# Design review of a minibinder against a DUF7673 domain-containing protein

A tryptophan on one of the target's helices marked this binding site, with a run of acidic residues close by and a second tryptophan, an arginine and a proline further along the chain. The target was a DUF7673 domain-containing protein from Pseudomonadota, and the binder was a helical minibinder of 73 residues. All structures and binding outcomes described here were computed, not measured.

Target sequence: MIPGTSATTPPQRRPVILHVSFDEAGAAIGRLLAIAMPPTRAAETGASWKVADFLLAWWNGDECGHFPIIHLCNVDAVIAEDMLTIMAYLAQESTTYADAWGYRDAMGDLWVRYRGDPAEAV

Starting binder: SPPSPANQAVLDELGAEIARRYPGVSPETREKVVRFLAAQYPNVAEPESRRRAERLVAERPAMSWLIDRLDAQ

The predicted pose of the binder on its target:
Amino acid sequence: MIPGTSATTPPQRRPVILHVSFDEAGAAIGRLLAIAMPPTRAAETGASWKVADFLLAWWNGDECGHFPIIHLCNVDAVIAEDMLTIMAYLAQESTTYADAWGYRDAMGDLWVRYRGDPAEAV
Amino acid sequence: SPPSPANQAVLDELGAEIARRYPGVSPETREKVVRFLAAQYPNVAEPESRRRAERLVAERPAMSWLIDRLDAQ
Repeated sequence: MIPGTSATTPPQRRPVILHVSFDEAGAAIGRLLAIAMPPTRAAETGASWKVADFLLAWWNGDECGHFPIIHLCNVDAVIAEDMLTIMAYLAQESTTYADAWGYRDAMGDLWVRYRGDPAEAV
Repeated sequence: SPPSPANQAVLDELGAEIARRYPGVSPETREKVVRFLAAQYPNVAEPESRRRAERLVAERPAMSWLIDRLDAQ
């Protein structure tokens, strides 16, 4: 028996879906892509691979890996805010991928950089 | 080395599913995608590996990118 299932029940909680516009989500994705995919490999920071893990976990998590939640403590606050912005948008929409903002090819480039080029496997 | 018979049967099924879901893909590109799946899932007949391969085939955004990438070869 789970506690709280007796005749006295706690007040019903209702989800509050944080409103994030399509444009706000797209801008957050764009900023995170820039962090994970700077113009040169030398410009990559300590956050770059954590951001890549976040984005790839969304796009194809079973095959592109997972994002440990603890990494929110190990990135700059502005990076964490962008991650939360994307998650808030996803919580209000039933099915949305980066492709909706035109980022499909950018996500593919991310896959190649951080997970390997599938063309090399064939 | 070539896939086992059990793995080959699953790869054949995945190839057929790709043809159904992505009807514009050429037979040559479909073969490249199947070779990618065979390399990615060396024991694709194992239930968890099969589930993952089937999920990848069903995820249209990532799969469409993969098809285009391999088609450019």

In the starting model, the binder's fourth helix supplied most of the interface. Its W65 lay against target W59, R104, G108, W111, V112 and P118, while its D68 and R69 formed salt bridges with target R104 and D117, respectively. At the acidic patch, binder R55 paired with target D62, and binder Y41 hydrogen-bonded to target E63.

Every substitution below was in the binder. Each variant was built from, and compared with, the best design up to that point, called the working design.

## The fourth helix and the target's tryptophans

With E59S+R69Y, the binder was expected to bind far less tightly. Binder E59, in a loop, had only grazed target W59, N60 and Y97, whereas R69 had formed the salt bridge to target D117. Tyrosine could not keep that charge pairing, but the variant could not be placed reliably on the target, so neither substitution could be singled out. Both were dropped.

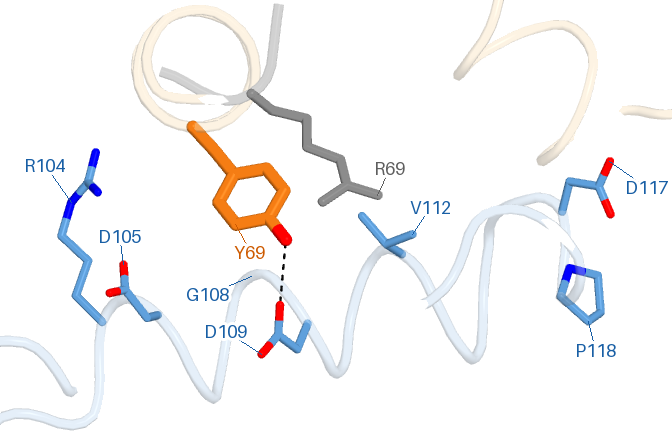
R69Y is shown near target R104, V112, D117 and P118, with the old side chain in gray, the new one in orange and target residues in blue. In every panel, a dashed line is a polar contact in that particular model; the text goes by what most predictions agree on, which may be fewer bonds.

In the R52F+W65Y+D68R variant, predicted recognition of the target was far poorer, and no dependable binding arrangement emerged. Binder R52 had barely reached target D62 and E63, but W65 had filled a broad pocket and D68 had paired with target R104. A smaller ring in the pocket and a positive charge facing that arginine were both plausible causes. The starting design stayed in place.

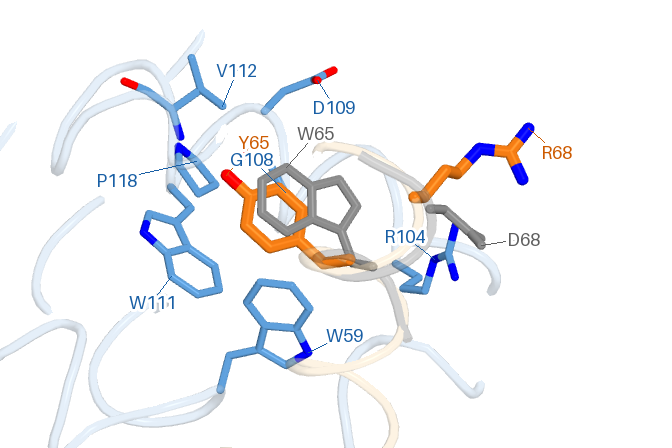
W65Y and D68R are shown with the variant laid onto the earlier design's pose, near target W59, R104, W111 and P118.

With A62F, the binder appeared in the model to bind more tightly. Alanine at this fourth-helix position had touched target W59 and N60, while phenylalanine lay against both target tryptophans, W59 and W111. The larger ring probably buried more nonpolar surface, outweighing a lost contact between binder F36 and target A121. This variant became the working design.

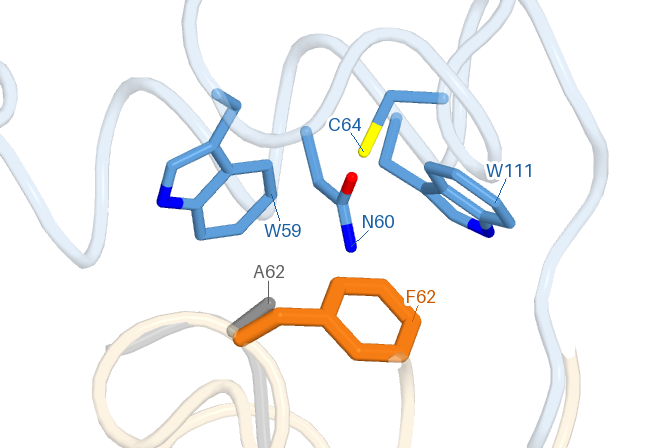
A62F is shown beside target W59, N60, C64 and W111.

Once W65E was made, the binder was predicted to grip the target far more loosely than the working design did. The tryptophan had covered a largely nonpolar surface that included target W59, W111, V112 and P118, and with glutamate the model found no convincing complex. A smaller, charged side chain would probably leave this pocket underfilled and be costly to bury. W65 was retained.

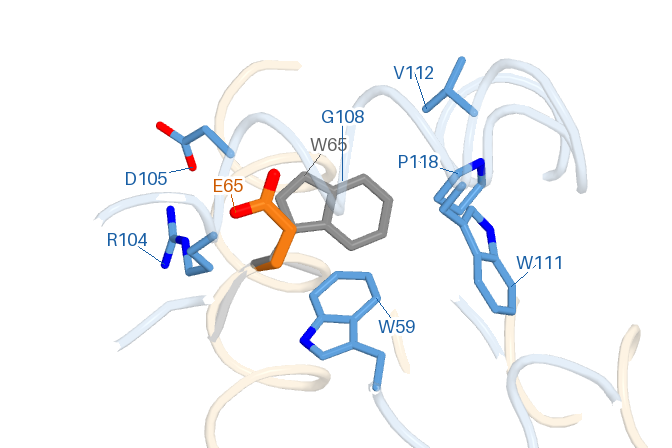
W65E is shown with the variant laid onto the earlier design's pose, among target W59, R104, G108, W111, V112 and P118.

## The rim and the supporting helices

Swapping in Q73S left predicted binding about where it was. Glutamine and serine at the binder's C-terminus both rested against target A119, suggesting that this contact did not need the longer side chain. The substitution was not carried forward.

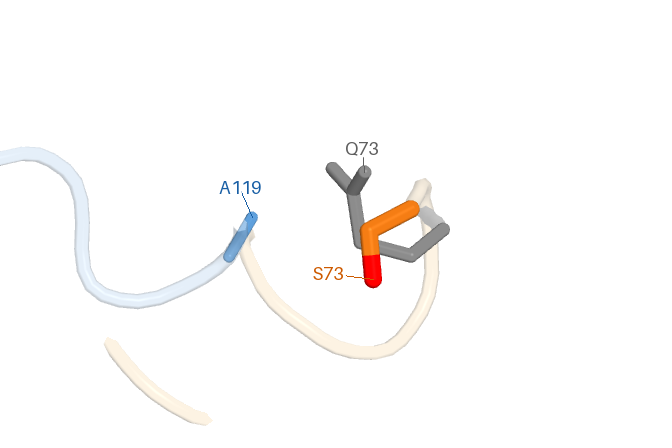
Q73S is shown next to target A119.

With F36Y+R52P, the binder was expected to bind about as tightly as before. On the second helix, Y36 kept the contact with target P118 and added target A121. On the third, proline gave up the arginine's hydrogen bond to the backbone of target D62 and its salt bridge with target E63, and binder Y41 stopped packing against that glutamate. Gains and losses may have cancelled, and neither substitution was kept.

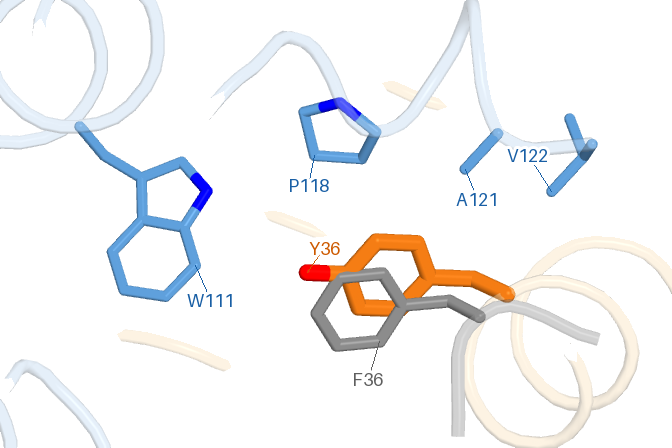
F36Y is shown with target W111, P118, A121 and V122.

In the E59W+L70M variant, computed recognition was much poorer. In the working design, binder E59 had touched target N60 and hydrogen-bonded to target Y97, while binder L70 had rested on target A119. Tryptophan may have been too bulky for the loop, but with no trustworthy model of the complex, its effect could not be separated from that of the methionine. The pair was discarded.

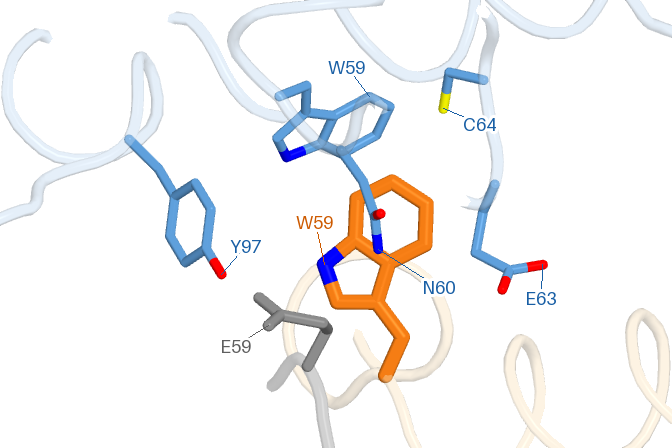
Binder E59W is shown near target W59, N60, E63 and Y97.

With L14I, the modelled binder appeared to hold the target about as tightly. Neither side chain at this first-helix position made lasting contact with the target, which fitted the neutral result. L14 stayed.

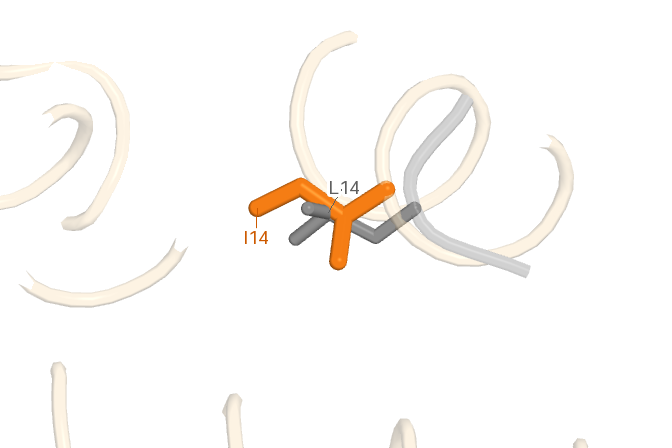
L14I is shown with no target residue close enough to be drawn.

## The loop at binder position 59 and the neighbouring helix

Once E59L was made, the binder was predicted to grip more tightly than the working design did. Glutamate's contact with target N60 and hydrogen bond to target Y97 gave way to leucine packing against target W59 and Y97. These aromatic rings apparently suited a medium-sized aliphatic neighbour better than a charged one. E59L joined A62F in the working design.

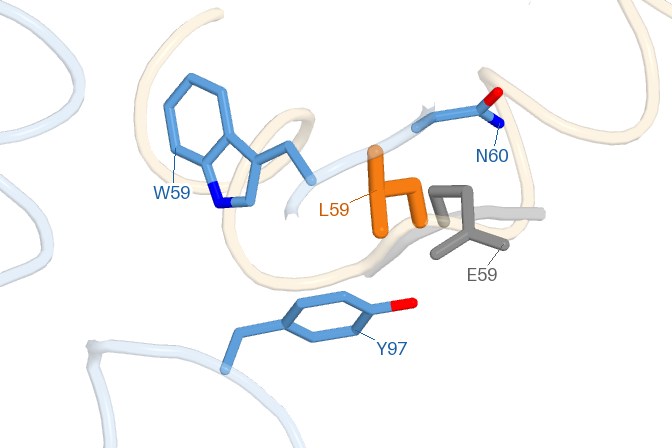
Binder E59L is shown beside target W59, N60 and Y97.

Swapping in R52H gave a weaker predicted binder. Histidine still lay against target D62 and E63, but it lacked arginine's backbone hydrogen bond to the former and salt bridge to the latter. Binder L59 also lost its packing on target W59. The shorter, mostly neutral side chain seemed a poorer partner for the acidic patch in this setting, and the working design was unchanged.

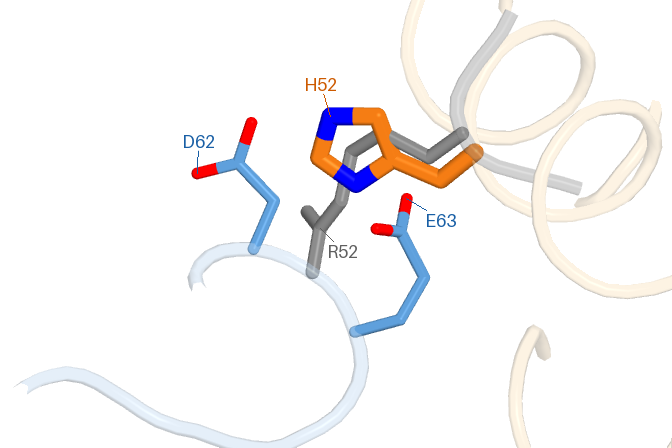
R52H is shown facing target D62 and E63.

With L59S, the binder was expected to bind less tightly. Serine only brushed target W59 and lost target Y97, probably being too small and polar to cover the rings as leucine had. A new contact between binder F36 and target W111 did not make up the difference, so L59 remained.

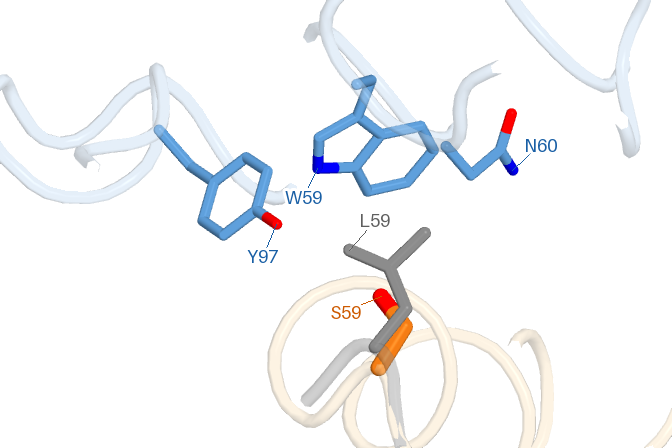
Binder L59S is shown with target W59, N60 and Y97.

In the L59F variant, predicted recognition was poorer. Phenylalanine kept the contacts with target W59 and Y97 and added target N60, so the contacts alone did not explain the decline. A rigid, flat ring may have fitted the space less well than leucine, which was retained.

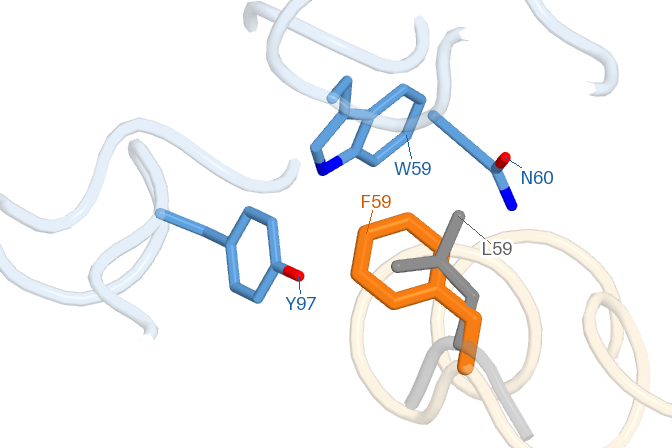
Binder L59F is shown against target W59, N60 and Y97.

## The polar contacts around target E63, R104 and D117

With Q40R+R52H+R69Y, the binder appeared in the prediction to bind more tightly. On the second helix, Q40 had scarcely reached target E63, whereas R40 hydrogen-bonded to its backbone and lay against target W111. Binder H52 replaced arginine's polar contacts with a hydrogen bond to target E63. Binder Y69 traded the salt bridge with target D117 for a hydrogen bond, stayed on target P118 and added target V112, while binder L70 also reached that proline.

All three substitutions entered the working design, and none could take the credit alone. R52H had been unfavorable by itself, and R69Y had been part of an unfavorable pair, so the accompanying residues evidently mattered.

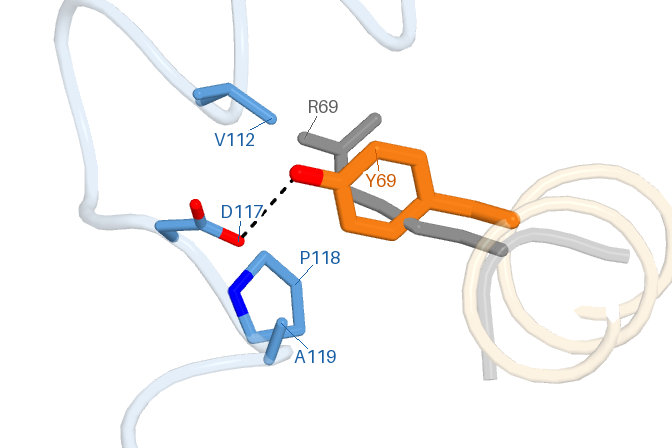
R69Y is shown with target V112, D117, P118 and A119.

Once D68Q+Y69K+Q73N was introduced, the computed grip was far looser. Binder Q68 made a hydrogen bond to target R104 in place of the salt bridge, and binder S64 lost its backbone hydrogen bond to the same arginine. K69 regained a salt bridge with target D117 but lost target V112. N73 still touched target A119, and binder L59 gained target N60. Weaker pairing with the arginine and loss of the tyrosine ring were the likeliest costs, and the set was dropped.

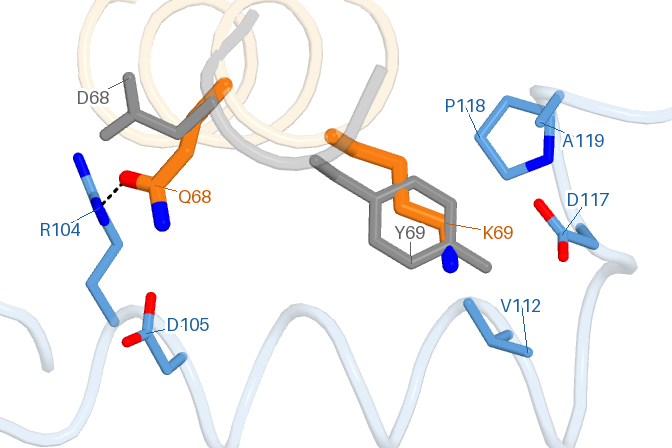
Y69K and D68Q are shown near target R104, V112, D117 and P118.

Swapping in S64T made the binder weaker in the prediction. Threonine preserved both the backbone and side-chain hydrogen bonds to target R104, so no lost contact accounted for the result. Its branched side chain may have sat less comfortably in the fourth helix. S64 was kept.

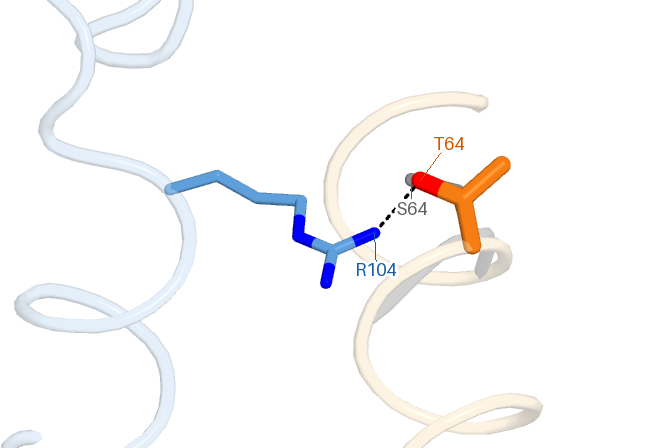
S64T is shown next to target R104.

With H52Q+Y69Q, the binder was expected to bind much less tightly. Q52 still touched target E63 but lost the hydrogen bond and the contact with target D62. Q69 made no lasting contact where tyrosine had covered target V112, D117 and P118, and binder L70 came away from that proline. Losses in either region could have contributed, and neither substitution was adopted.

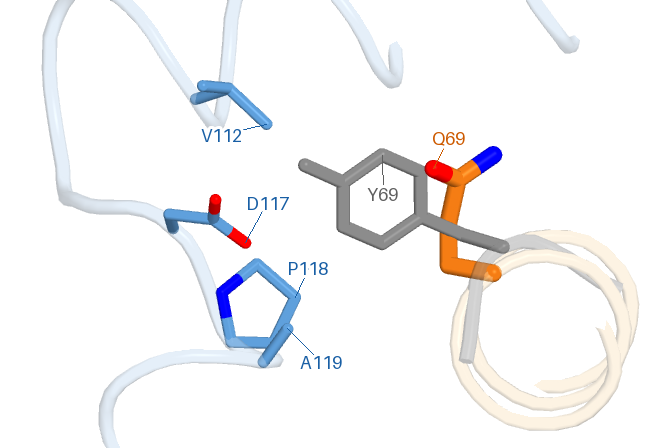
Y69Q is shown with target V112, D117, P118 and A119.

## The third helix and the acidic patch

In the V34I+S49A+H52R variant, predicted recognition was essentially intact. Binder positions 34 and 49 had no persistent contact with the target before or after. R52 recovered its hydrogen bond to the backbone of target D62 and its salt bridge with target E63, suggesting that arginine and histidine served about equally in this background. The working design kept its sequence.

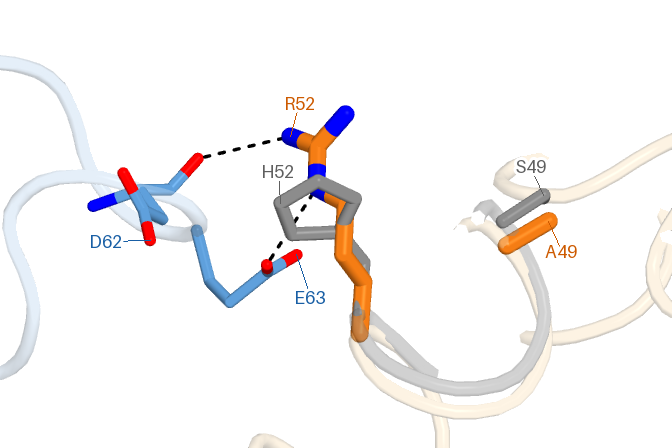
H52R and S49A are shown with target D62 and E63.

With R55E+R60E, the modelled binder appeared to bind more tightly. Binder position 55 lost its salt bridge with target D62 and placed a negative charge near target D62 and E63, which would normally be unfavorable. Binder position 60 made no lasting target contact in either form. Elsewhere, binder R40 gained a salt bridge with target E63, which may have compensated, although the contacts at the substituted positions did not explain the gain. Both substitutions were carried forward.

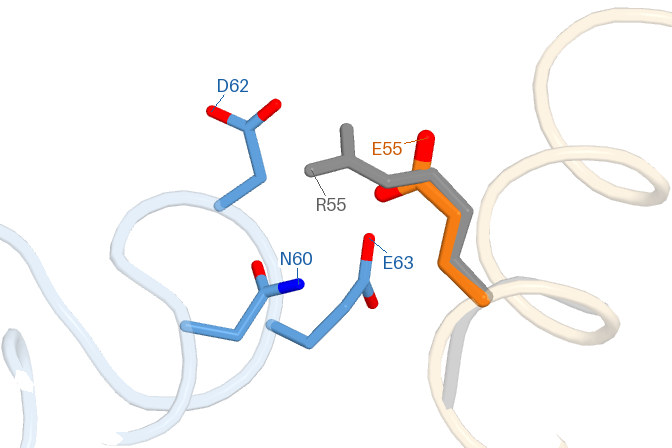
R55E is shown near target N60, D62 and E63.

Once E55Y+L70V was made, the binder was predicted to grip far more loosely, and its position on the target became uncertain. E55 had sat beside the acidic patch, while L70 had lain against target P118 and A119. Tyrosine may have crowded the patch, or the shorter, branched valine may have weakened the fourth helix and its packing. Neither was kept.

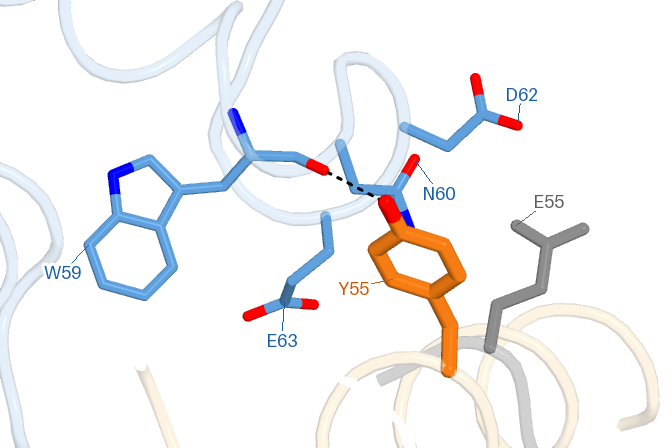
E55Y is shown near target W59, N60, D62 and E63.

## The whole interface

The best design overall carried Q40R+R52H+R55E+E59L+R60E+A62F+R69Y. It was predicted to bind far better than the starting binder, and its interface was modelled with confidence.

Final binder: SPPSPANQAVLDELGAEIARRYPGVSPETREKVVRFLAARYPNVAEPESRRHAEELVALEPFMSWLIDYLDAQ

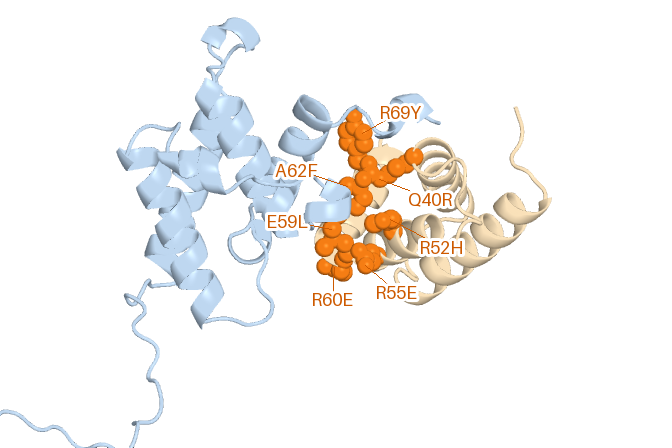
The whole final complex is shown with the target in pale blue, the binder in pale orange and the side chains that differ from the start as orange spheres.

The predictions favored a nonpolar centre, with binder W65 in the pocket around target W111, V112 and P118, and binder F62 spanning target W59 and W111. At binder position 59, leucine suited target W59 and Y97 better than glutamate, serine or phenylalanine did. These preferences had the firmest support, because each position was tested with single substitutions.

Around that centre, the models favored binder S64 and an acidic D68 facing target R104, an aromatic Y69 able to cover target V112 and hydrogen-bond to target D117, and L70 against target P118 and A119. Target E63 was best served by binder R40 together with histidine or arginine at position 52. Binder E55 and E60 were favored as a pair, so a salt bridge to target D62 appeared dispensable. Most of these outer preferences came from combined substitutions and were less certain.

The predictions argued against glutamate in place of binder W65 and against threonine at position 64. They also disfavored every tested combination that replaced binder D68, Y69 or L70, whereas modest changes at binder positions 14 and 73 made little difference.